Researcher: The target is a bacterial lipocalin-like domain-containing protein: MITAEDVHGTWRLTAVRAVDASGAPLPDPYGPVPMGRLVLRPDGRMIAMVSDGRTALPPGAVRAYASYCGNYVVEDATLKTLVDAAHLPSMVGTIAVRRLELHDGELSLLPPRQPDGRQHDLRWERAGPA

The starting nanobody, numbered sequentially along its chain, is: QVQLVESGGGLVQAGGSLRLSCAASGFTLSDYSVHWYRQAPGKEREWVAAIRSGDDRTHYADSVKGRFTISRDNAKNTVYLQMNSLKPEDTAVYYCNVAILTPSRKLYNYWGQGTQVTVSA

Folding the sequences together gives this model.
């Protein structure tokens, strides 16, 4: 069972994948070069930021971006954060829920499926010495 | 012992107004952000409005901006949702929601039982 101690530290975003309700691959939600950081402190504070990392976007495109922070716990292989700041004001004061999977040093964060059945998978590796 | 109770729903004609109440017991509501959600039959629950703890800053879904106002009365431990210029599309069960992290590091997500709002053409 994954614990908070297993995931403490700083993580660098390596990929964000998506599948539809049937499990078929969808275009990557943050483009071919996602970038981001996830920090999970032992004192129970966390911050996450994820962005499309391309230097230039196609004309008319809006850069995909998400961020939030708050106090977290890990229960039943699930990261739960009581959000106190976020890119979307509707998140503040809610519990952000992400299922955790850890495999060969790669951390996956899986948000709940969207209403249309889409599932995102945010993949992270430990960042080197900061 | 923690409880949220919504009230003030009912049947109203399009263009009318209603004020919903969310009364809290077992905790001090002003310490927490409070959210209103709604759920129409056969649809997913939808966020409507929020009032933040501390500074009472308010936020609204685009579909209700300019028509709905969320407010807090700390003396009554109650949050309100004033709904003006109601449309048939506003028909739903309305819920208030508070998330609480205890000193023992337990997360609780409290919902009321909901109050029905029906807007007729």
């Amino acid at each position: 069972m994954i614990t908070a101690e297993d995931v403490h530290g700083t993580w660098r975003l390596t990929a964000v994948r998506a599948v539809d309700a049937s499990g078929a691959p969808l275009p990557d939600p943050y483009g071919p070069v996602p970038m981001g950081r996830l920090v999970l402190r032992p004192d129970g504070r966390m911050i996450a930021m994820v962005s499309d990392g391309r230097t230039a976007l196609p004309p008319g495109a809006v850069r995909a971006y998400a961020s939030y922070c708050g106090n977290y716990v890990v229960e039943d292989a699930t990261l739960k954060t009581l959000v106190d700041a976020a890119h979307l004001p509707s998140m503040v004061g809610t519990i952000a829920v992400r299922r955790l999977e850890l495999h060969d040093g790669e951390l996956s964060l899986l948000p709940p499926r969207q209403p249309d059945g889409r599932q995102h998978d945010l993949r992270w590796e430990r960042a080197g010495p900061a | 012992q923690v409880q949220l109770v919504e009230s003030g729903g009912g049947l109203v004609q399009a263009g009318g107004s209603l004020r919903l109440s969310c009364a809290a017991s077992g905790f001090t509501l002003s310490d927490y952000s409070v959210h209103w959600y709604r759920q129409a039959p056969g649809k997913e629950r939808e966020w409507v409005a929020a009032i933040r703890s501390g500074d009472d800053r308010t936020h609204y879904a685009d579909s209700v901006k300019g028509r709905f106002t969320i407010s807090r009365d700390n003396a009554k431990n109650t949050v309100y949702l004033q709904m003006n210029s109601l449309k048939p599309e506003d028909t739903a069960v309305y819920y208030c929601n508070v998330a609480i992290l205890t000193p023992s590091r337990k997360l609780y997500n409290y919902w009321g039982q909901g109050t029905q709002v029906t807007v007729s053409a």

Modeller: All structures and outcomes here are model predictions, untested by experiment.

Researcher: The first round gives the nanobody tyrosine in place of Arg52 and asparagine in place of Asp56, both in CDR2, plus glutamate in place of Asn109 in CDR3. Arg52 grazes target Val92, Asp56 has no lasting contact, and Asn109 rests on target Ile95. What happens?

Modeller: Predicted binding is stronger, making this the incumbent. Tyr52 packs against Val92 and hydrogen-bonds to the target's Pro89 backbone, while the other positions keep their roles. That bond plausibly helps, though the three mutations share the credit.

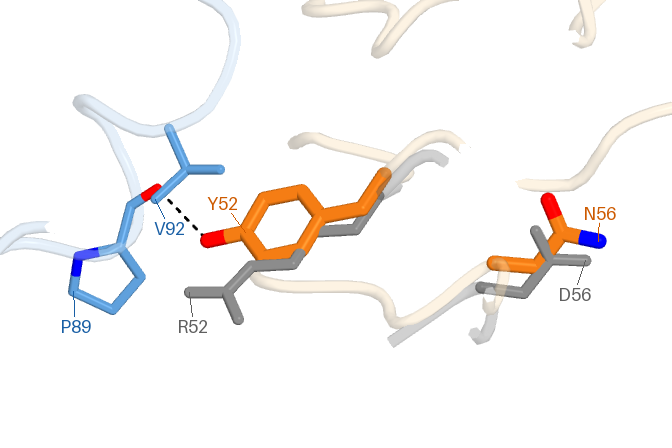
Tyr52 and Asn56 with target Pro89 and Val92; old side chains are gray, new ones orange and target residues blue. In every panel, a dashed line is a polar contact in that particular model; the description keeps to bonds found in a majority of the models.

Researcher: In CDR3, Leu101 touches target Asn71, and Leu107 lies against target Val73, Lys80, Leu82 and Ile95. What about phenylalanine in place of Leu101 and threonine in place of Leu107?

Modeller: Predicted binding is far weaker, with no reliable docking arrangement. Small, polar threonine may cover that largely hydrophobic patch poorly, but either mutation could be responsible.

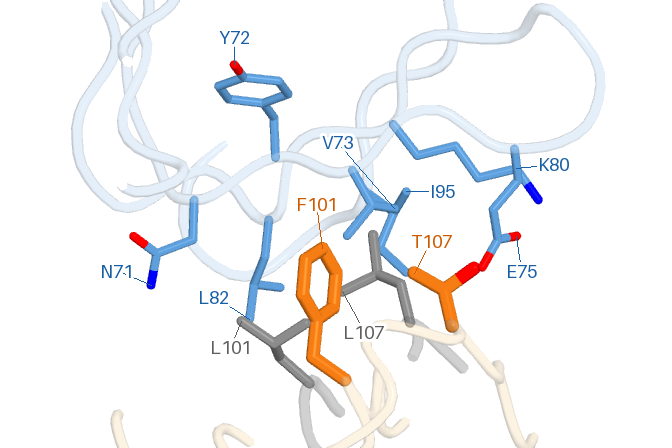
Phe101 and Thr107 with target Asn71, Val73, Leu82 and Ile95.

Researcher: And only phenylalanine in place of Leu107, on that patch?

Modeller: The score is essentially unchanged, so leucine stays. The ring keeps all four partners and adds target Thr81, suggesting room for a larger hydrophobe but no reward.

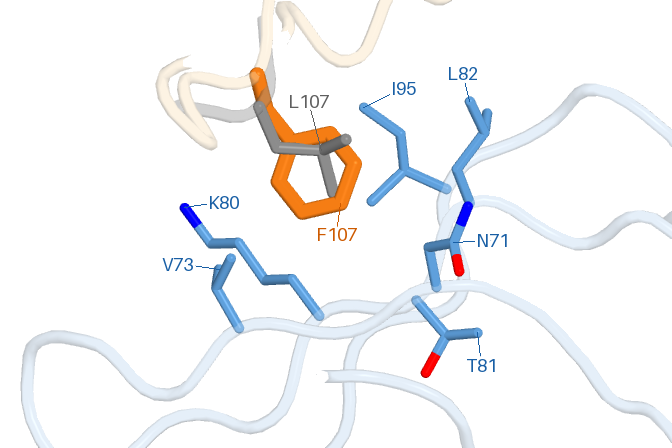
Phe107 with target Val73, Lys80, Thr81, Leu82 and Ile95.

Researcher: Next come lysine in place of Ser33 in CDR1, tyrosine in place of His59 in CDR2, and phenylalanine in place of Leu101. The old residues respectively brush target Val92 and Gly93, pack against Pro89, and touch Asn71.

Modeller: This is greatly inferior by the score, and its placement is uncertain. All three side chains grow, so crowding is possible. Phe101 appears in both large losses, but never alone.

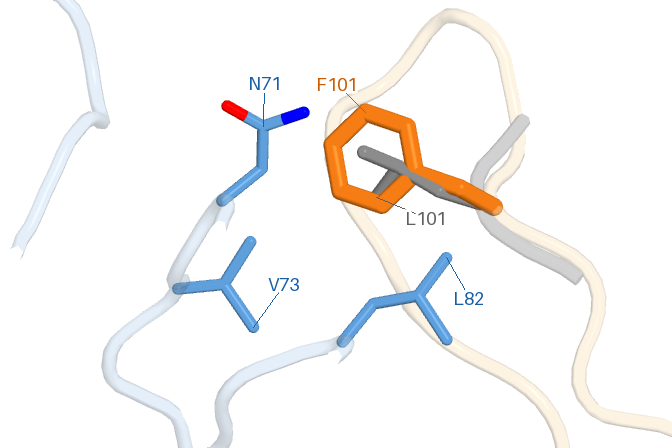
Phe101, overlaid on the earlier design's pose, with target Asn71, Val73 and Leu82.

Researcher: What about leucine in place of Tyr52 and phenylalanine in place of CDR3's Arg105? Those residues hydrogen-bond to the target backbone at Pro89 and Tyr72, respectively.

Modeller: Predicted binding weakens. Leu52 still meets Val92, while Phe105 only skims target Val73 and Glu75. Neither side chain can donate a hydrogen bond, which probably matters.

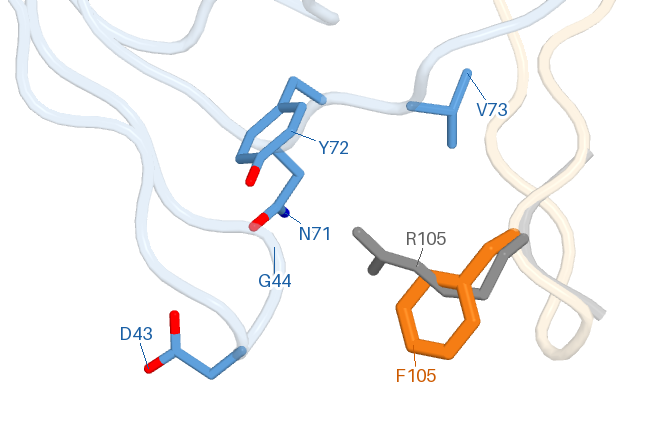
Phe105 with target Asn71, Tyr72 and Val73.

Researcher: Glu109 rests on target Ile95. How does methionine in place of Glu109 fare?

Modeller: It is inferior by the score. Methionine keeps that contact, nanobody Ala99 gains one with target Thr94, and nanobody Lys106 forms a salt bridge with target Glu75. These contacts leave the loss unexplained.

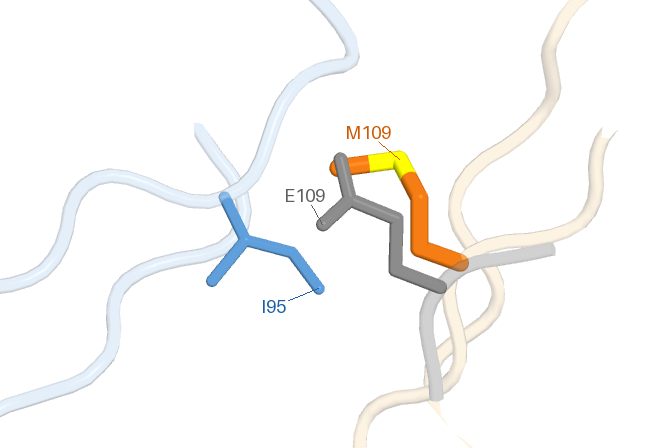
Met109 with target Ile95.

Researcher: Suppose the only mutation is serine in place of Arg105, which bonds to target Tyr72?

Modeller: Weaker binding is predicted. Serine makes only glancing contact with target Val73 and Glu75, and is probably too short to reach the backbone as arginine does.

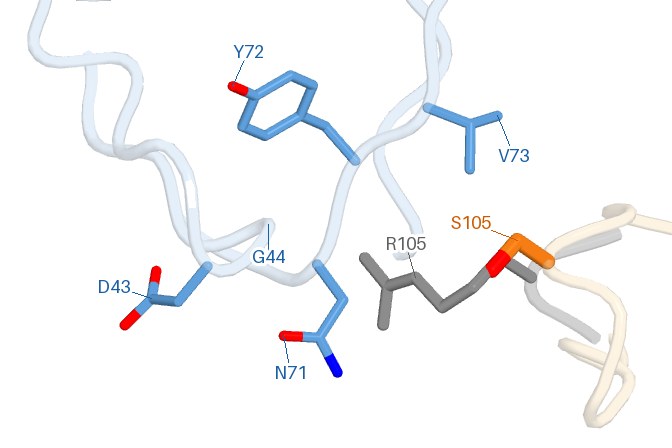
Ser105 with target Asn71, Tyr72 and Val73.

Researcher: And glycine in place of Tyr52, which engages target Pro89 and Val92?

Modeller: By the score, that is inferior. Glycine holds neither partner, so this single mutation supports the value of tyrosine's packing and hydrogen bond together.

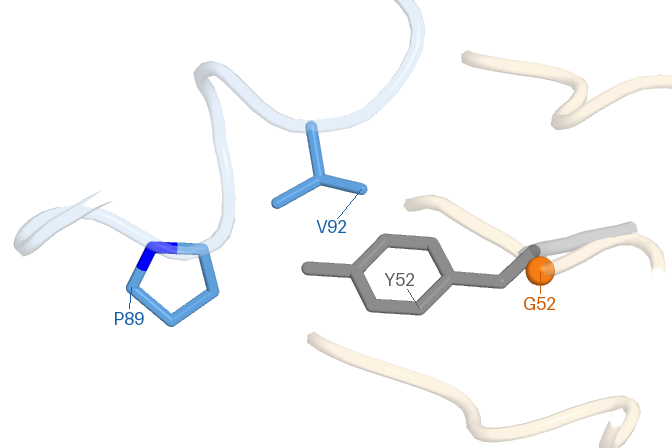
Gly52 with target Pro89 and Val92.

Researcher: His35 in CDR1 bonds to the target's Val92 backbone and packs against Thr94. What follows from asparagine in place of His35, with tyrosine in place of Leu107 on the hydrophobic patch?

Modeller: Predicted binding is much weaker, and no dependable pose emerges. Since phenylalanine is tolerated at 107, ring size alone seems an unlikely cause. Tyrosine's hydroxyl or the loss of histidine could be responsible.

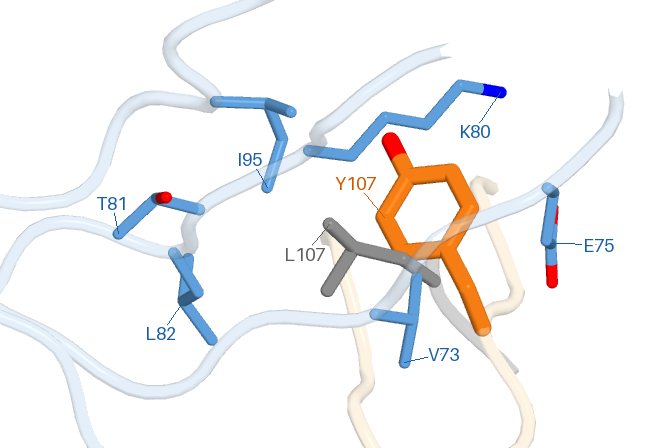
Tyr107 with target Val73, Lys80, Leu82 and Ile95.

Researcher: Now take arginine in place of Tyr52, lysine in place of Ser53, and isoleucine in place of Leu107. Tyr52 holds target Pro89 and Val92, neighbouring Ser53 has no regular partner, and Leu107 covers the patch.

Modeller: The combination is inferior by the score. Arg52 touches Val92 without the Pro89 bond, Lys53 finds no partner, and Ile107 misses target Leu82. Either lost interaction might contribute.

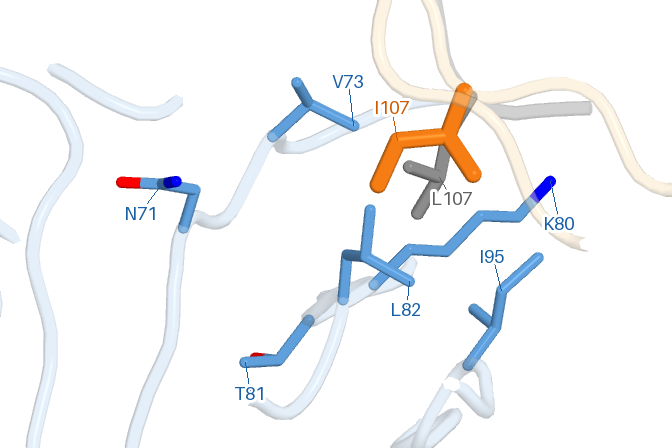
Ile107 with target Val73, Lys80, Leu82 and Ile95.

Researcher: Lys106 in CDR3 has no persistent target contact. What does tyrosine in place of Lys106 do?

Modeller: Predicted binding stays about level, and lysine remains. Tyrosine also stays unengaged, which probably explains the indifference.

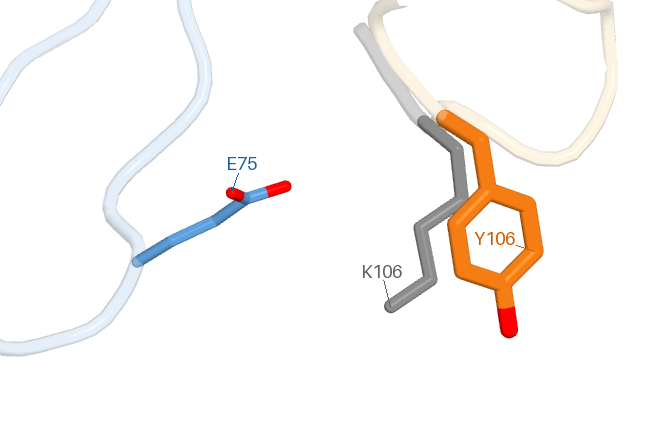
Tyr106 with target Glu75.

Researcher: How about proline in place of Ser33, which brushes target Val92 and Gly93?

Modeller: That is superior by the score and becomes the incumbent. Proline packs against both residues. Its compact, nonpolar ring likely suits this target loop, and may also stiffen CDR1.

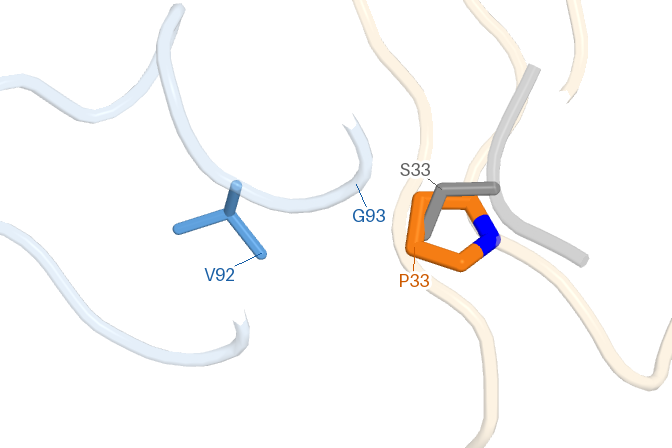
Pro33 with target Val92 and Gly93.

Researcher: Then glycine in place of Arg57 in CDR2, and glutamate in place of Leu101? Arg57 has no stable partner, while Leu101 touches target Asn71.

Modeller: Stronger binding is predicted, so both mutations join the incumbent. Glu101 keeps the packing and adds a hydrogen bond to Asn71, whose amide suits a polar partner. Gly57 makes no lasting contact, though an indirect contribution remains possible.

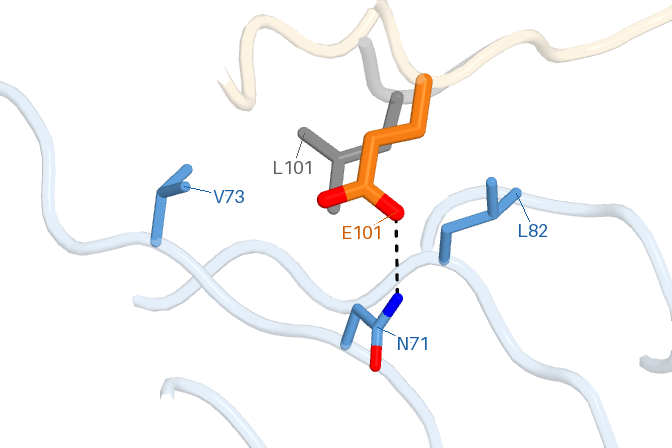
Glu101 with target Asn71, Val73 and Leu82.

Researcher: Ala99 in CDR3 touches target Ile95, and Glu101 bonds to Asn71. What about valine in place of Ala99 and leucine in place of Glu101?

Modeller: The pair is markedly inferior by the score. Val99 additionally reaches target Leu82, but Leu101 touches Asn71 without bonding. The missing bond may matter, as may valine's bulk.

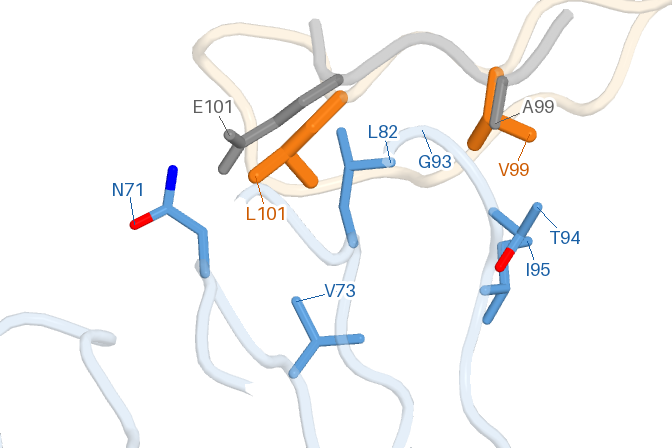
Val99 and Leu101 with target Asn71, Leu82 and Ile95.

Researcher: Consider asparagine in place of Pro33, proline in place of Ser53, and leucine in place of Glu101. Pro33 packs against target Val92 and Gly93, Ser53 is unengaged, and Glu101 bonds to target Asn71.

Modeller: Predicted binding becomes far weaker. Asn33 keeps both neighbours, Pro53 gains none, and the Asn71 bond disappears again. That recurrence points to Glu101, although altered loop shapes could contribute.

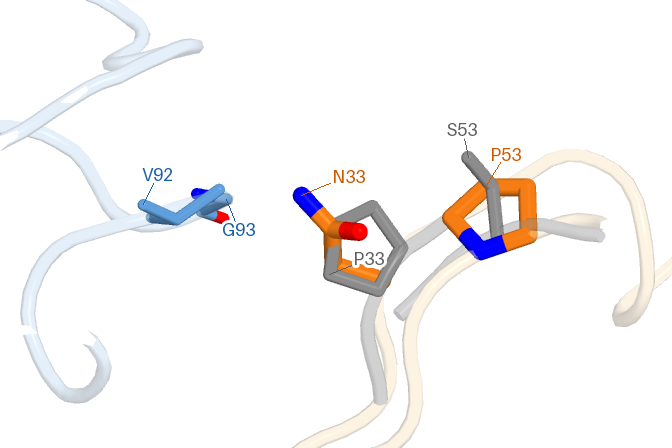
Asn33 and Pro53 with target Val92 and Gly93.

Researcher: And lysine in place of Tyr52, with glutamine in place of Leu107? The old residues hold target Pro89 and Val92, and the hydrophobic patch, respectively.

Modeller: That is far inferior by the score, with no trustworthy pose. Putting flexible, polar side chains at both packing sites probably undermines the fit, though their effects cannot be separated.

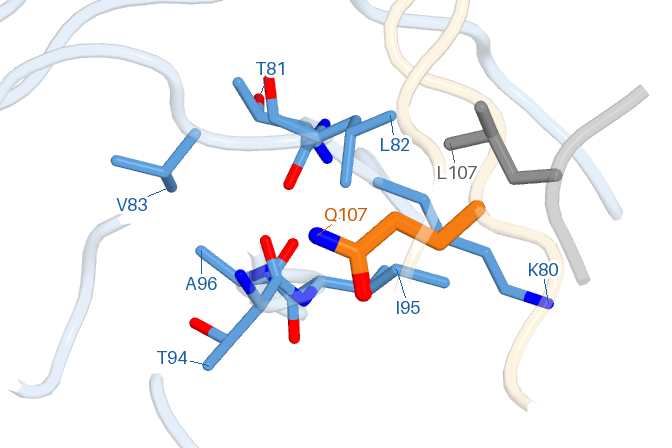
Gln107, overlaid on the earlier design's pose, with target Lys80, Leu82 and Ile95.

Researcher: Which design is best overall?

Modeller: The incumbent carrying Pro33, Tyr52, Asn56, Gly57, Glu101 and Glu109. Its interface is confidently modelled, and predicted binding is far stronger than at the start: QVQLVESGGGLVQAGGSLRLSCAASGFTLSDYPVHWYRQAPGKEREWVAAIYSGDNGTHYADSVKGRFTISRDNAKNTVYLQMNSLKPEDTAVYYCNVAIETPSRKLYEYWGQGTQVTVSA

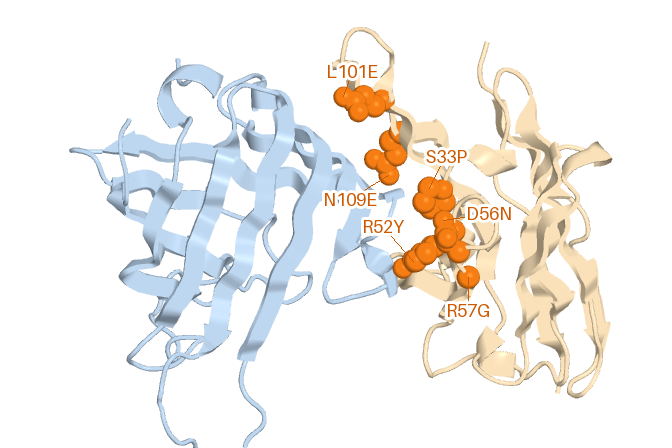
The whole final complex, with the target pale blue, the nanobody pale orange and side chains differing from the start as orange spheres.

Researcher: What does this target want from a binder?

Modeller: The predictions favor close packing alongside well-placed hydrogen bonds. Along the target's Pro89 to Thr94 stretch, that means compact proline at nanobody position 33, with Tyr52 and His35 bonding to the backbone. His59 and framework Trp47 add packing there, and framework Glu44 meets target Pro115, though none of these three is varied alone.

Against the target's strands, the predictions favor glutamate at 101 for Asn71, arginine's reach at 105 for Tyr72, alanine at 99 beside Ile95, and leucine or phenylalanine at 107 for the hydrophobic patch.

They argue against giving up those hydrogen bonds and against methionine at 109. Polar residues at 107 and phenylalanine at 101 also look risky, though that evidence comes only from combined mutations. Extra contacts alone do not ensure stronger predicted binding.